Shaping an antibody interface against a GyrI-like domain

The site on this GyrI-like domain-containing protein from Bacteroidota posed a mixed chemical problem. Prolines and aliphatic side chains lay among acidic and amide groups, so an antibody Fv had to cover nonpolar surface while accommodating neighbours that are costly to strip of water.

Target sequence: MANYKAVISENAEKPYAALRREVAQQEIPNEIPPLVDVLLNLLQEANIKPNGECFFRYISCSNDGQMVIEAGFPVEKVDLKSEIIQFGSFPEGKYLSVIHDGDYGNLIEAHKYLENYAKTNNLTLDESKTESGVVWGSRAEIYLTEPDLTPIEDWKTEVSFLLK

Starting Fv: VH: EVQLQQSGAELVKPGASVKLSCKASGYEFTDFRIYWVKQRPGQGPEWIGEIYFNYGTAKFNEKFKSKATLTVDKSSSTAYIQLSSLTSEDSAVYYCSSWHYKFRKNKFEYYWGQGTTLTVSS VL: DVVMTQTPKFLLVSAGDRVTITCKASQSASLSVAWYQQKPGQSPKLLIYYDFIRYTGVPDRFTGSGYGTDFTFTISAVQAEDLAVYFCQQKFNGRWTFGGGTKLEIK

Predicted complex (target, then binder):
């Protein structure tokens, strides 16, 4: 069983560029990770440079299991409109986070840990329930290590939830 | 490296059923799946459906739901397509295919079997 | 589901000519389109995926472009070895839809 250590931090707003997809939950491994390379190609063409680690941000989940997810990179704020690239930001605020060690296949355990931690410590996650599902203020996985250069046991992924 | 080896050509009579195989090797992913494609001479391919190796669950193009059954045998790493109530319209080359993206290794892997020719003739 | 309408069905060109093939999707297919080459007697080979990204080892003369519903595949200077059928494919949520194909012949 993983030993997670929750951290609460005050974060400034962090602008990013991302590609957004609505996908069934079981399709996430096929549909979301490749978007990182696609986005890098698009950013290079637009002369926009990433200034941080790639991330997946979970925007919403419908009652039938359709998820809206963004795959992105932090960037300097730009005043550009694109039909393909979403320019957004991680909101300023308090974040509850943990570092997940090891294989990405177990990341769900980090999500479960943070949800239970928030419940046990009377912390309110920033989320809204709708008729059709849930919308999260910010729920993200930030990939801190390069798999090609790092043994699996040394992989590190931050899981981060916005608090109200 | 993934390799997809398909079974040999089949000559069958109308009304029969046939089972074609696609043996996979060299895969290491929990989310491995096999796609099946039909291609008649001079026509573009048609997606029949897909099956996940780990779960045995399948999705189908509606056109093929009553024609095709997809199964897997995990112990032999083999996917199967069974085609029932054969007609001359089922005469085609049948391909299995797979693809996988290794996240953070920037490696896109794409594979096609060599195809199996099915001839339905009276 | 998405219908992919591919044109033209047939092209007869000379070596060195520029070839353009188009696919029109019945609904938006941005970042979902691939292009294949299929030589006689062979299985399809992937050339382009995610609308514009060349697969490993694919020569620069092959390019893809487009967004929304209109997608274009171009061979900038056709070579004799490019004799094949070309077709587009849309992939979304595990579902695949193919165009009808374009047969390319060289004089």
């Amino acid at each position: 069983m993983a030993n997670y250590k929750a951290v609460i931090s005050e974060n400034a707003e962090k602008p990013y560029a991302a590609l957004r997809r609505e996908v069934a939950q079981q399709e996430i491994p096929n549909e979301i990770p490749p978007l990182v390379d696609v986005l890098l190609n698009l950013l290079q063409e637009a002369n926009i440079k990433p200034n941080g680690e790639c991330f997946f941000r979970y925007i919403s989940c419908s009652n039938d299991g359709q998820m809206v997810i963004e795959a992105g990179f932090p960037v300097e704020k730009v005043d550009l409109k694109s039909e393909i690239i979403q320019f957004g930001s991680f909101p300023e605020g308090k974040y509850l986070s943990v570092i997940h060690d090891g294989d990405y296949g177990n990341l769900i355990e980090a999500h479960k840990y943070l949800e239970n931690y928030a419940k046990t410590n009377n912390l309110t996650l920033d989320e809204s329930k709708t008729e059709s599902g849930v919308v999260w203020g910010s729920r993200a996985e930030i990939y801190l290590t390069e798999p090609d250069l790092t043994p699996i046991e040394d992989w590190k992924t931050e899981v981060s939830f916005l608090l109200k | 490296e993934v390799q997809l080896q398909q079974s040999g050509a089949e000559l069958v009579k109308p009304g029969a059923s046939v089972k074609l195989s696609c043996k996979a090797s060299g895969y290491e992913f929990t989310d491995f799946r096999i796609y099946w494609v039909k291609q008649r001479p001079g026509q573009g391919p048609e997606w029949i459906g897909e099956i996940y190796f780990n779960y045995g669950t399948a999705k189908f193009n509606e056109k093929f739901k009553s024609k095709a059954t997809l199964t897997v045998d995990k112990s032999s790493s083999t996917a199967y397509i069974q085609l029932s109530s054969l007609t001359s319209e089922d005469s085609a080359v049948y391909y299995c295919s797979s693809w996988h993206y290794k996240f953070r290794k920037n490696k896109f892997e794409y594979y096609w079997g060599q195809g199996t020719t099915l001839t339905v003739s009276s | 589901d998405v219908v992919m309408t591919q044109t033209p069905k047939f092209l007869l060109v000379s070596a060195g000519d520029r070839v353009t093939i188009t696919c029109k999707a019945s609904q938006s297919a941005s970042l979902s389109v691939a292009w294949y080459q299929q030589k006689p007697g062979q299985s399809p080979k992937l050339l382009i995926y995610y609308d514009f990204i060349r697969y490993t080892g694919v020569p620069d003369r092959f390019t893809g472009s487009g967004y929304g519903t209109d997608f274009t595949f171009t061979i900038s200077a056709v070579q004799a070895e490019d004799l094949a059928v070309y077709f587009c494919q849309q992939k979304f949520n595990g579902r695949w839809t193919f165009g009808g194909g374009t047969k390319l012949e060289i004089k």

Residues were numbered sequentially along each chain. All structures and binding changes came from computational prediction, and none was measured. Each step was compared with the working design, the best variant up to that point.

The first step combined heavy-chain H100T, at a histidine with no lasting target contact, and light-chain Y50F, at a tyrosine resting on target P34 and V38. The pair was predicted to bind better and was kept. The phenylalanine also reached target L35, while the threonine only grazed target N30. Losing a hydroxyl may have suited this nonpolar patch, but neither mutation was tested alone.

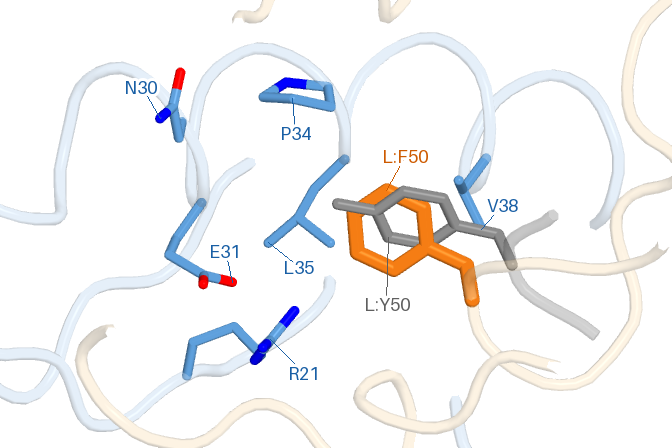
Light-chain Y50F near target P34, L35 and V38, with the old side chain gray, the new one orange and target residues blue, as in all close-ups. These views use one predicted model apiece and draw its polar contacts as dashes; some don't hold up in repeat predictions, and the text doesn't count them.

Heavy-chain N106R replaced an asparagine in CDR-H3 that just brushed target D37. Predicted binding improved, and the mutation joined the working design. The arginine formed salt bridges with target D37, E146 and D148, suggesting that a long, positive side chain complemented this acidic cluster.

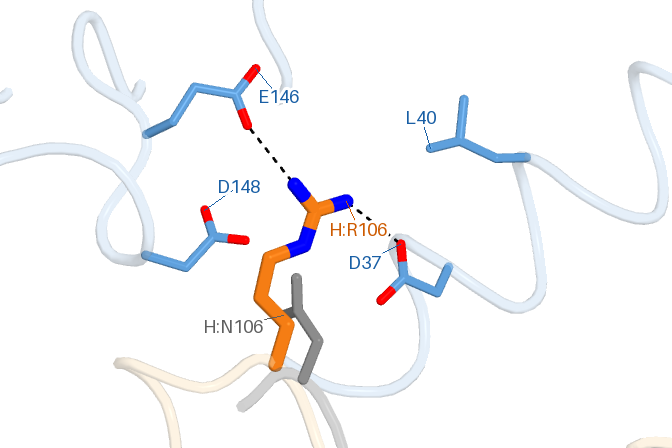
Heavy-chain N106R with target D37, L40, E146 and D148.

Heavy-chain F108Y added a hydroxyl to a ring lying against target P34. The variant was predicted to bind about as well and was not retained. Tyrosine kept the proline contact and hydrogen-bonded to the backbone of target N30, perhaps only repaying the cost of desolvating the hydroxyl.

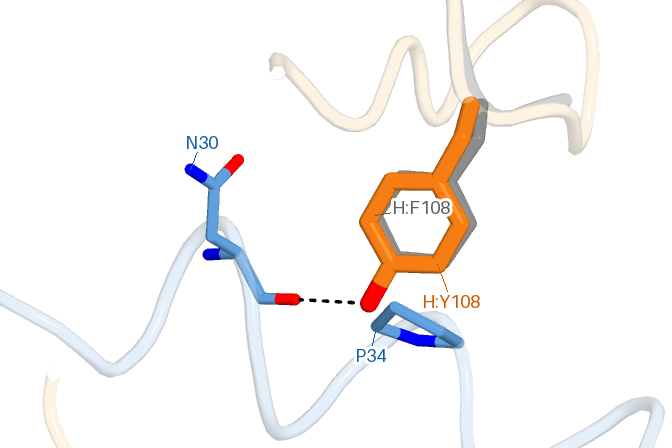
Heavy-chain F108Y with target N30 and P34.

Light-chain I53V shortened a CDR-L2 side chain then touching target N41. Predicted binding hardly moved, so isoleucine stayed. The valine met target V38 instead, and either branched residue seemed adequate here.

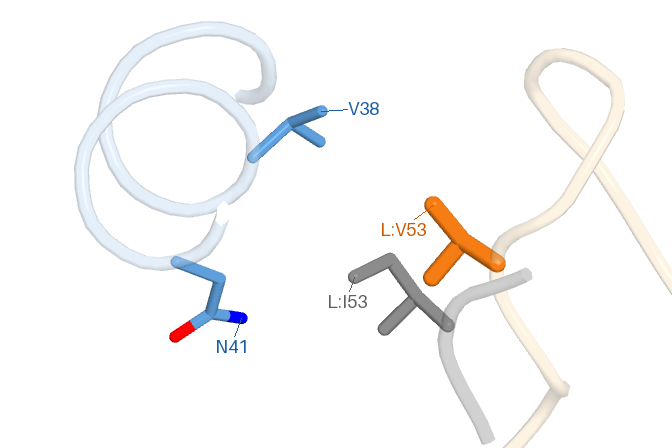
Light-chain I53V with target V38 and N41.

Heavy-chain R33I removed a CDR-H1 arginine that formed a salt bridge with target E27. No clear change in binding was predicted, and the mutation was set aside. Isoleucine only skimmed target N30, but heavy-chain Y52 gained a hydrogen bond to target E27 and light-chain F92 met target R21 and V23, possibly compensating.

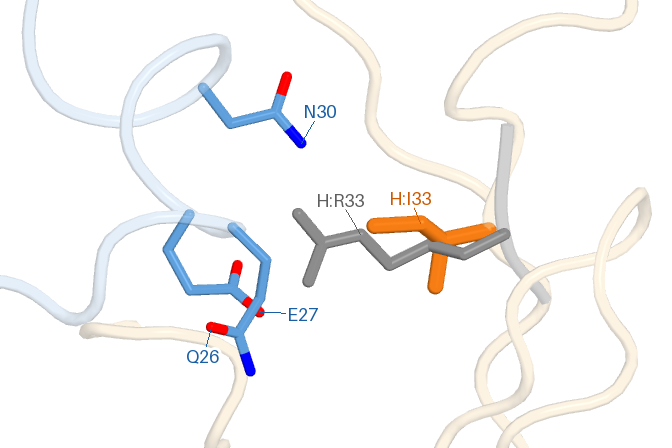
Heavy-chain R33I with target Q26, E27 and N30.

Heavy-chain R33N exchanged the same partner of target E27 for a small amide. This too was predicted to bind about equally and was not adopted. Asparagine made only slight contact with target N30. With unlike replacements both tolerated, the salt bridge appeared dispensable, perhaps because heavy-chain K59 offered E27 another positive partner.

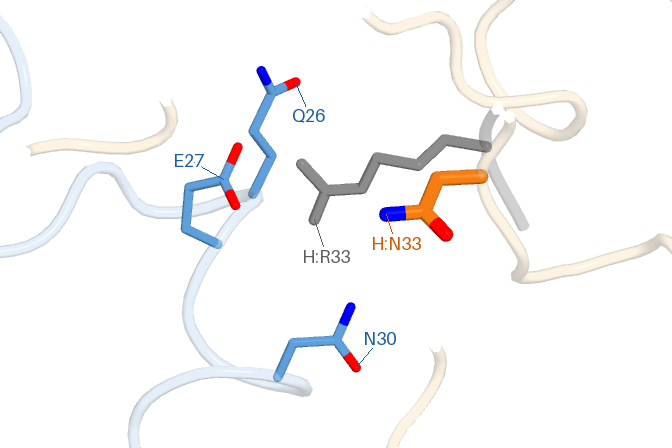
Heavy-chain R33N with target Q26, E27 and N30.

The next step paired light-chain S30W and N93F. The serine had no persistent contact, whereas the asparagine lay against target V23 and A24 and hydrogen-bonded to the A24 backbone and to Q66. The variant was predicted to bind far worse and was discarded. Tryptophan reached target I84 and phenylalanine target E22, but the asparagine's hydrogen bonds were gone. Their loss was a plausible cause, although the tryptophan's bulk could also have mattered.

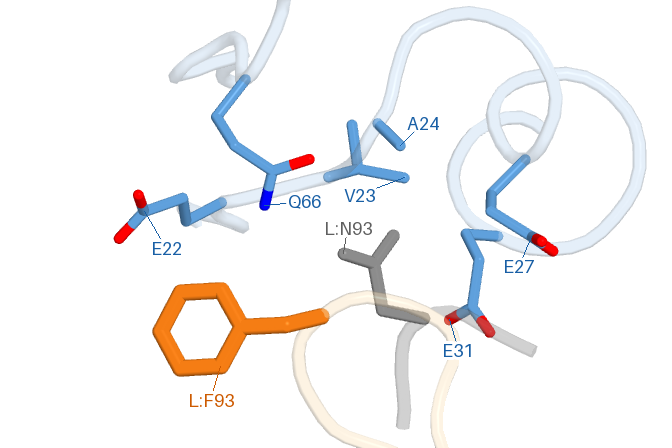
Light-chain N93F with target V23, A24 and Q66 among the surrounding residues.

Heavy-chain Y101L and R104F altered CDR-H3 together. The tyrosine covered target P33 and P34 and made a backbone hydrogen bond to N30, while the arginine lay along target I152 and W155. Predicted binding fell sharply, and both were rejected. Leucine retained only P34, phenylalanine shifted to target C54, Y143 and P147, and heavy-chain R106 lost target D148. The loop seemed to have settled differently, though neither mutation could be singled out.

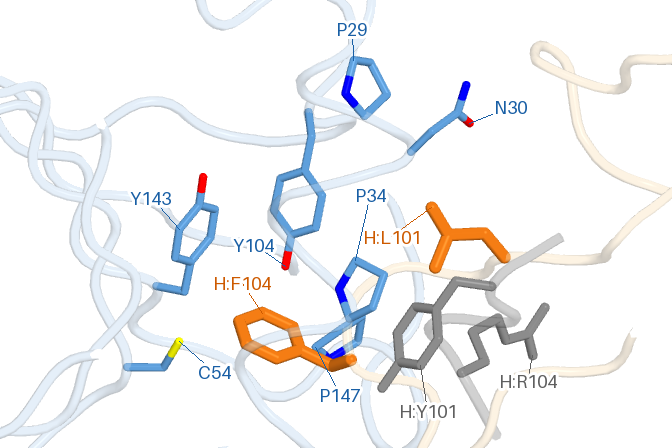
Heavy-chain R104F and Y101L near target P34, C54, Y143 and P147, with the old binder laid onto the new pose.

Heavy-chain F108G removed the ring on target P34, while light-chain L31Q replaced a leucine that touched target L19 and I84 and made a backbone hydrogen bond to R21. Binding was predicted to be much worse, and the working design stood. Glycine made no lasting contact; glutamine kept the backbone bond but traded L19 and I84 for target L35. Either loss of nonpolar contact might have been responsible.

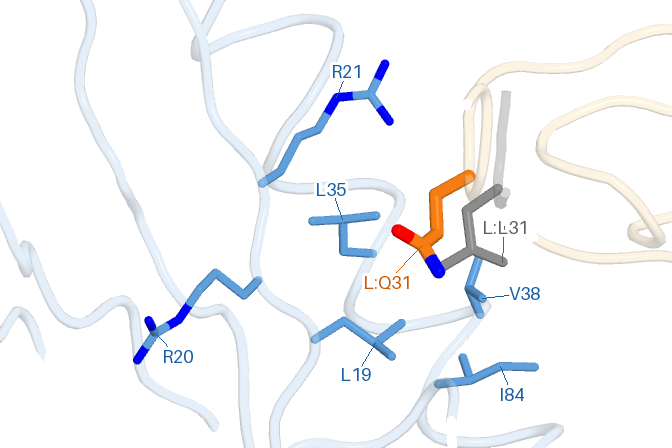
Light-chain L31Q with target L19, R21, L35 and I84 among its neighbours.

Heavy-chain Y101L was then made alone, again replacing the ring over target P33 and P34. It was predicted to bind far worse and was dropped. Leucine still touched both prolines, but the backbone hydrogen bonds from heavy-chain positions 99 and 101 to target N30 disappeared, as did the salt bridge from heavy-chain R106 to target D37. The flat ring probably positioned the loop in a way that leucine could not. This mutation was thus sufficient to explain the earlier decline alongside R104F.

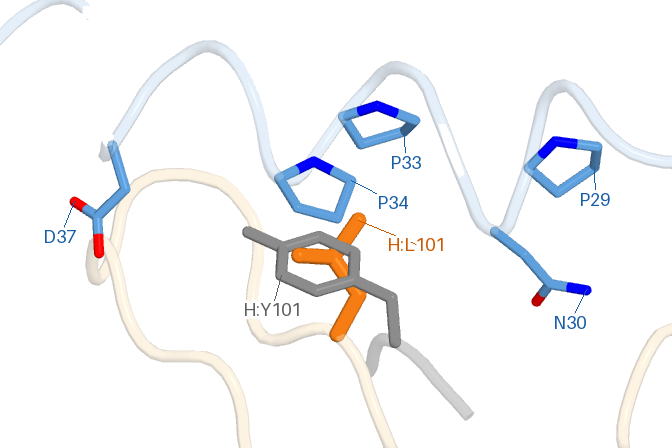
Heavy-chain Y101L with target P29, N30, P33, P34 and D37.

Heavy-chain K107I changed a CDR-H3 lysine that did not consistently reach the target. The prediction for binding was essentially unchanged, and lysine remained. Isoleucine also stayed clear of the target, which likely explained the tolerance.

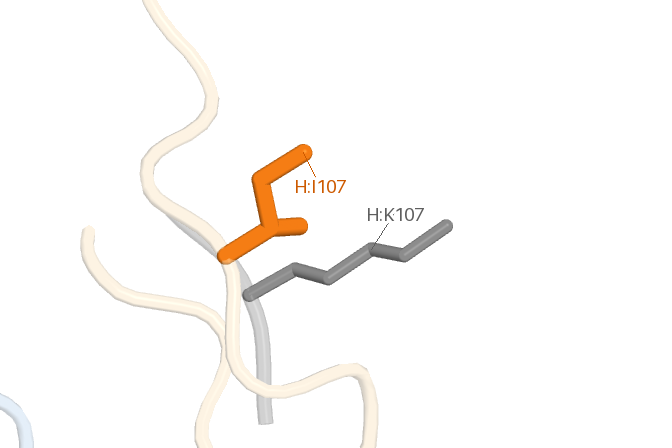
Heavy-chain K107I, with no target residue close enough to be drawn.

In CDR-H2, heavy-chain Y52F altered a ring resting on target Q26, and heavy-chain Y55E replaced a tyrosine without a stable contact. Together they were predicted to bind better, and both entered the working design. Phenylalanine stayed on Q26, which the glutamate only brushed. Further away, light-chain L31 gained target V38 and light-chain F92 gained target R21 and V23. A small shift in the pose may have helped, but the local contacts did not explain the improvement or show which mutation supplied it.

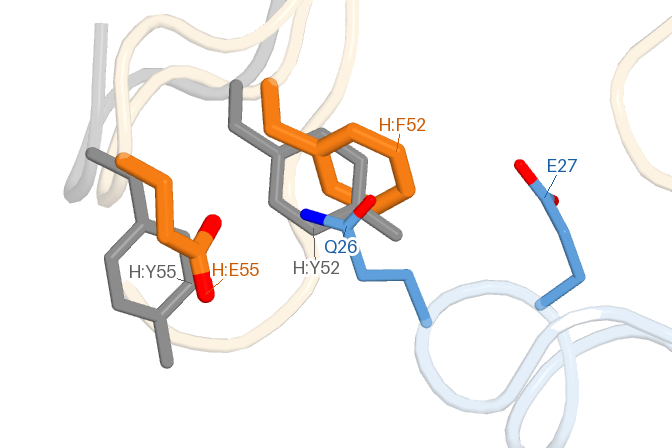
Heavy-chain Y52F and Y55E with target Q26 and E27.

Heavy-chain R33I was next combined with heavy-chain R104G, removing arginines that contacted target E27 and N30, and target I152 and W155, respectively. This variant was predicted to bind far worse and was abandoned. Isoleucine held no contact, glycine only grazed target P147 and D148, and heavy-chain R106 lost target D148. Because R33I had been neutral, though on an earlier working design, the glycine was the likelier cause, through lost contact or added loop flexibility.

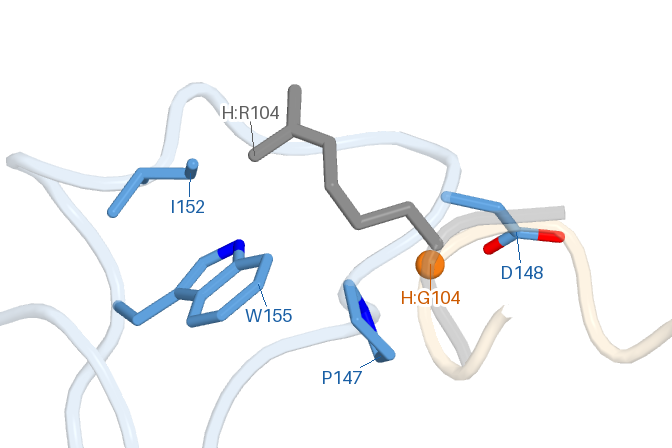
Heavy-chain R104G with target P147, D148, I152 and W155.

Heavy-chain R104Q changed the arginine on target I152 and W155, while light-chain G94P replaced a glycine whose backbone hydrogen-bonded to target E27. Worse binding was predicted, so neither was kept. Glutamine preserved the I152 and W155 contacts, whereas proline, which lacks a backbone NH, lost the bond to E27. That pointed toward the proline, without excluding a role for the lost positive charge.

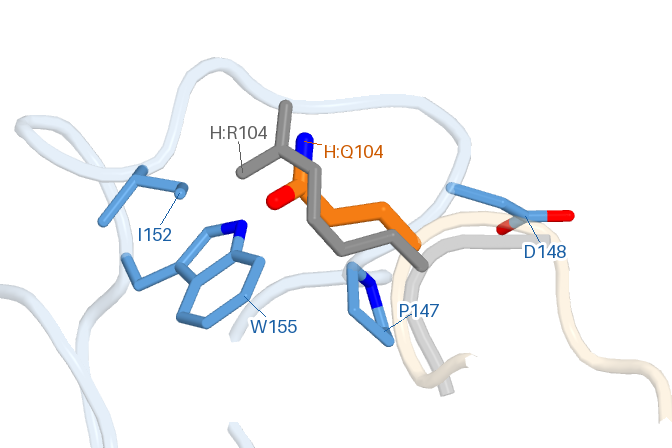
Heavy-chain R104Q with target P147, D148, I152 and W155.

Heavy-chain Y101G and light-chain F50V removed the rings on target P33 and P34, and on target P34 and V38, respectively. A large drop in predicted binding followed, and the pair was rejected. Glycine only skimmed target P29, N30 and P34, and valine kept just V38. Uncovering the prolines probably contributed, in keeping with Y101L, but the share of F50V remained unknown.

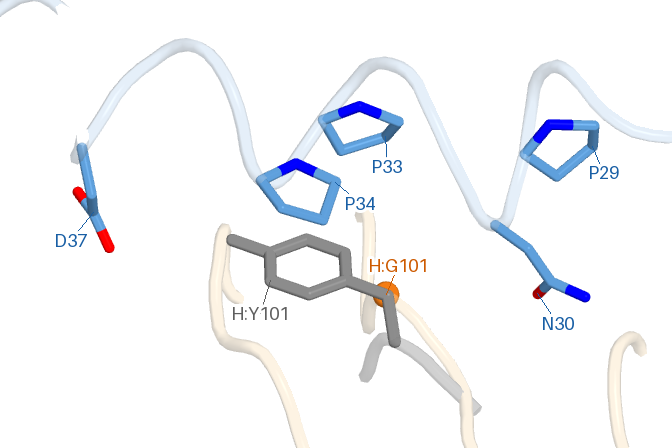
Heavy-chain Y101G with target P29, N30, P33, P34 and D37.

Heavy-chain R33P replaced the arginine on target E27 and N30, while light-chain F52V shortened a side chain touching target L42. The combination was predicted to bind worse and was not carried forward. Proline only brushed N30, and valine no longer reached the target. Since other replacements of heavy-chain R33 had been tolerated, the lost L42 contact or proline's backbone constraint seemed more likely causes than the missing salt bridge.

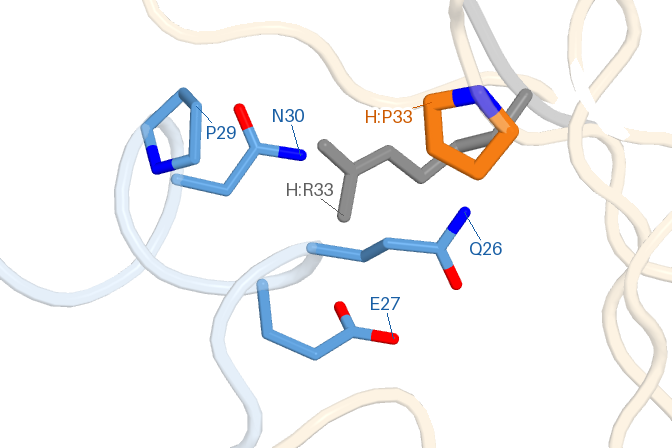
Heavy-chain R33P with target Q26, E27, P29 and N30.

The best design overall carried heavy-chain Y52F, Y55E, H100T and N106R together with light-chain Y50F. It was predicted to bind far better than the starting Fv, and its interface was modelled with confidence.

Final Fv: VH: EVQLQQSGAELVKPGASVKLSCKASGYEFTDFRIYWVKQRPGQGPEWIGEIFFNEGTAKFNEKFKSKATLTVDKSSSTAYIQLSSLTSEDSAVYYCSSWTYKFRKRKFEYYWGQGTTLTVSS VL: DVVMTQTPKFLLVSAGDRVTITCKASQSASLSVAWYQQKPGQSPKLLIYFDFIRYTGVPDRFTGSGYGTDFTFTISAVQAEDLAVYFCQQKFNGRWTFGGGTKLEIK

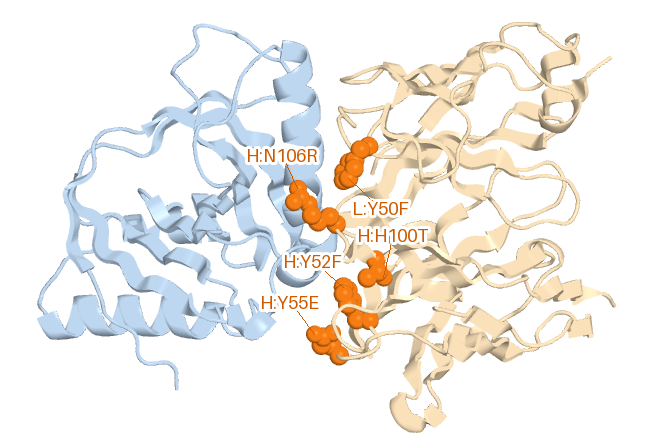
The final complex, with the target pale blue, the binder pale orange and the side chains that differ from the start as orange spheres.

The predictions favored a binder that covered the target's proline-bearing helix with aromatic rings and met the adjacent acidic cluster with positive charge. The clearest evidence supported tyrosine at heavy-chain 101, over target P33 and P34, and arginine at heavy-chain 106, facing target D37, E146 and D148. Evidence from paired mutations, and therefore less certain, favored rings at heavy-chain 108 and light-chain 50 and 52, leucine at light-chain 31, a long side chain at heavy-chain 104, and hydrogen bonding from light-chain N93 and G94.

Heavy-chain 33 and 107 and light-chain 53 tolerated the single substitutions tried, and an extra hydrogen bond or salt bridge did not always matter. The predictions argued against replacing the heavy-chain Y101 ring with an aliphatic side chain and, more tentatively, against stripping CDR-H3 contact residues to glycine, introducing proline at the interface, or putting bulky nonpolar groups where light-chain N93 met the target's backbone.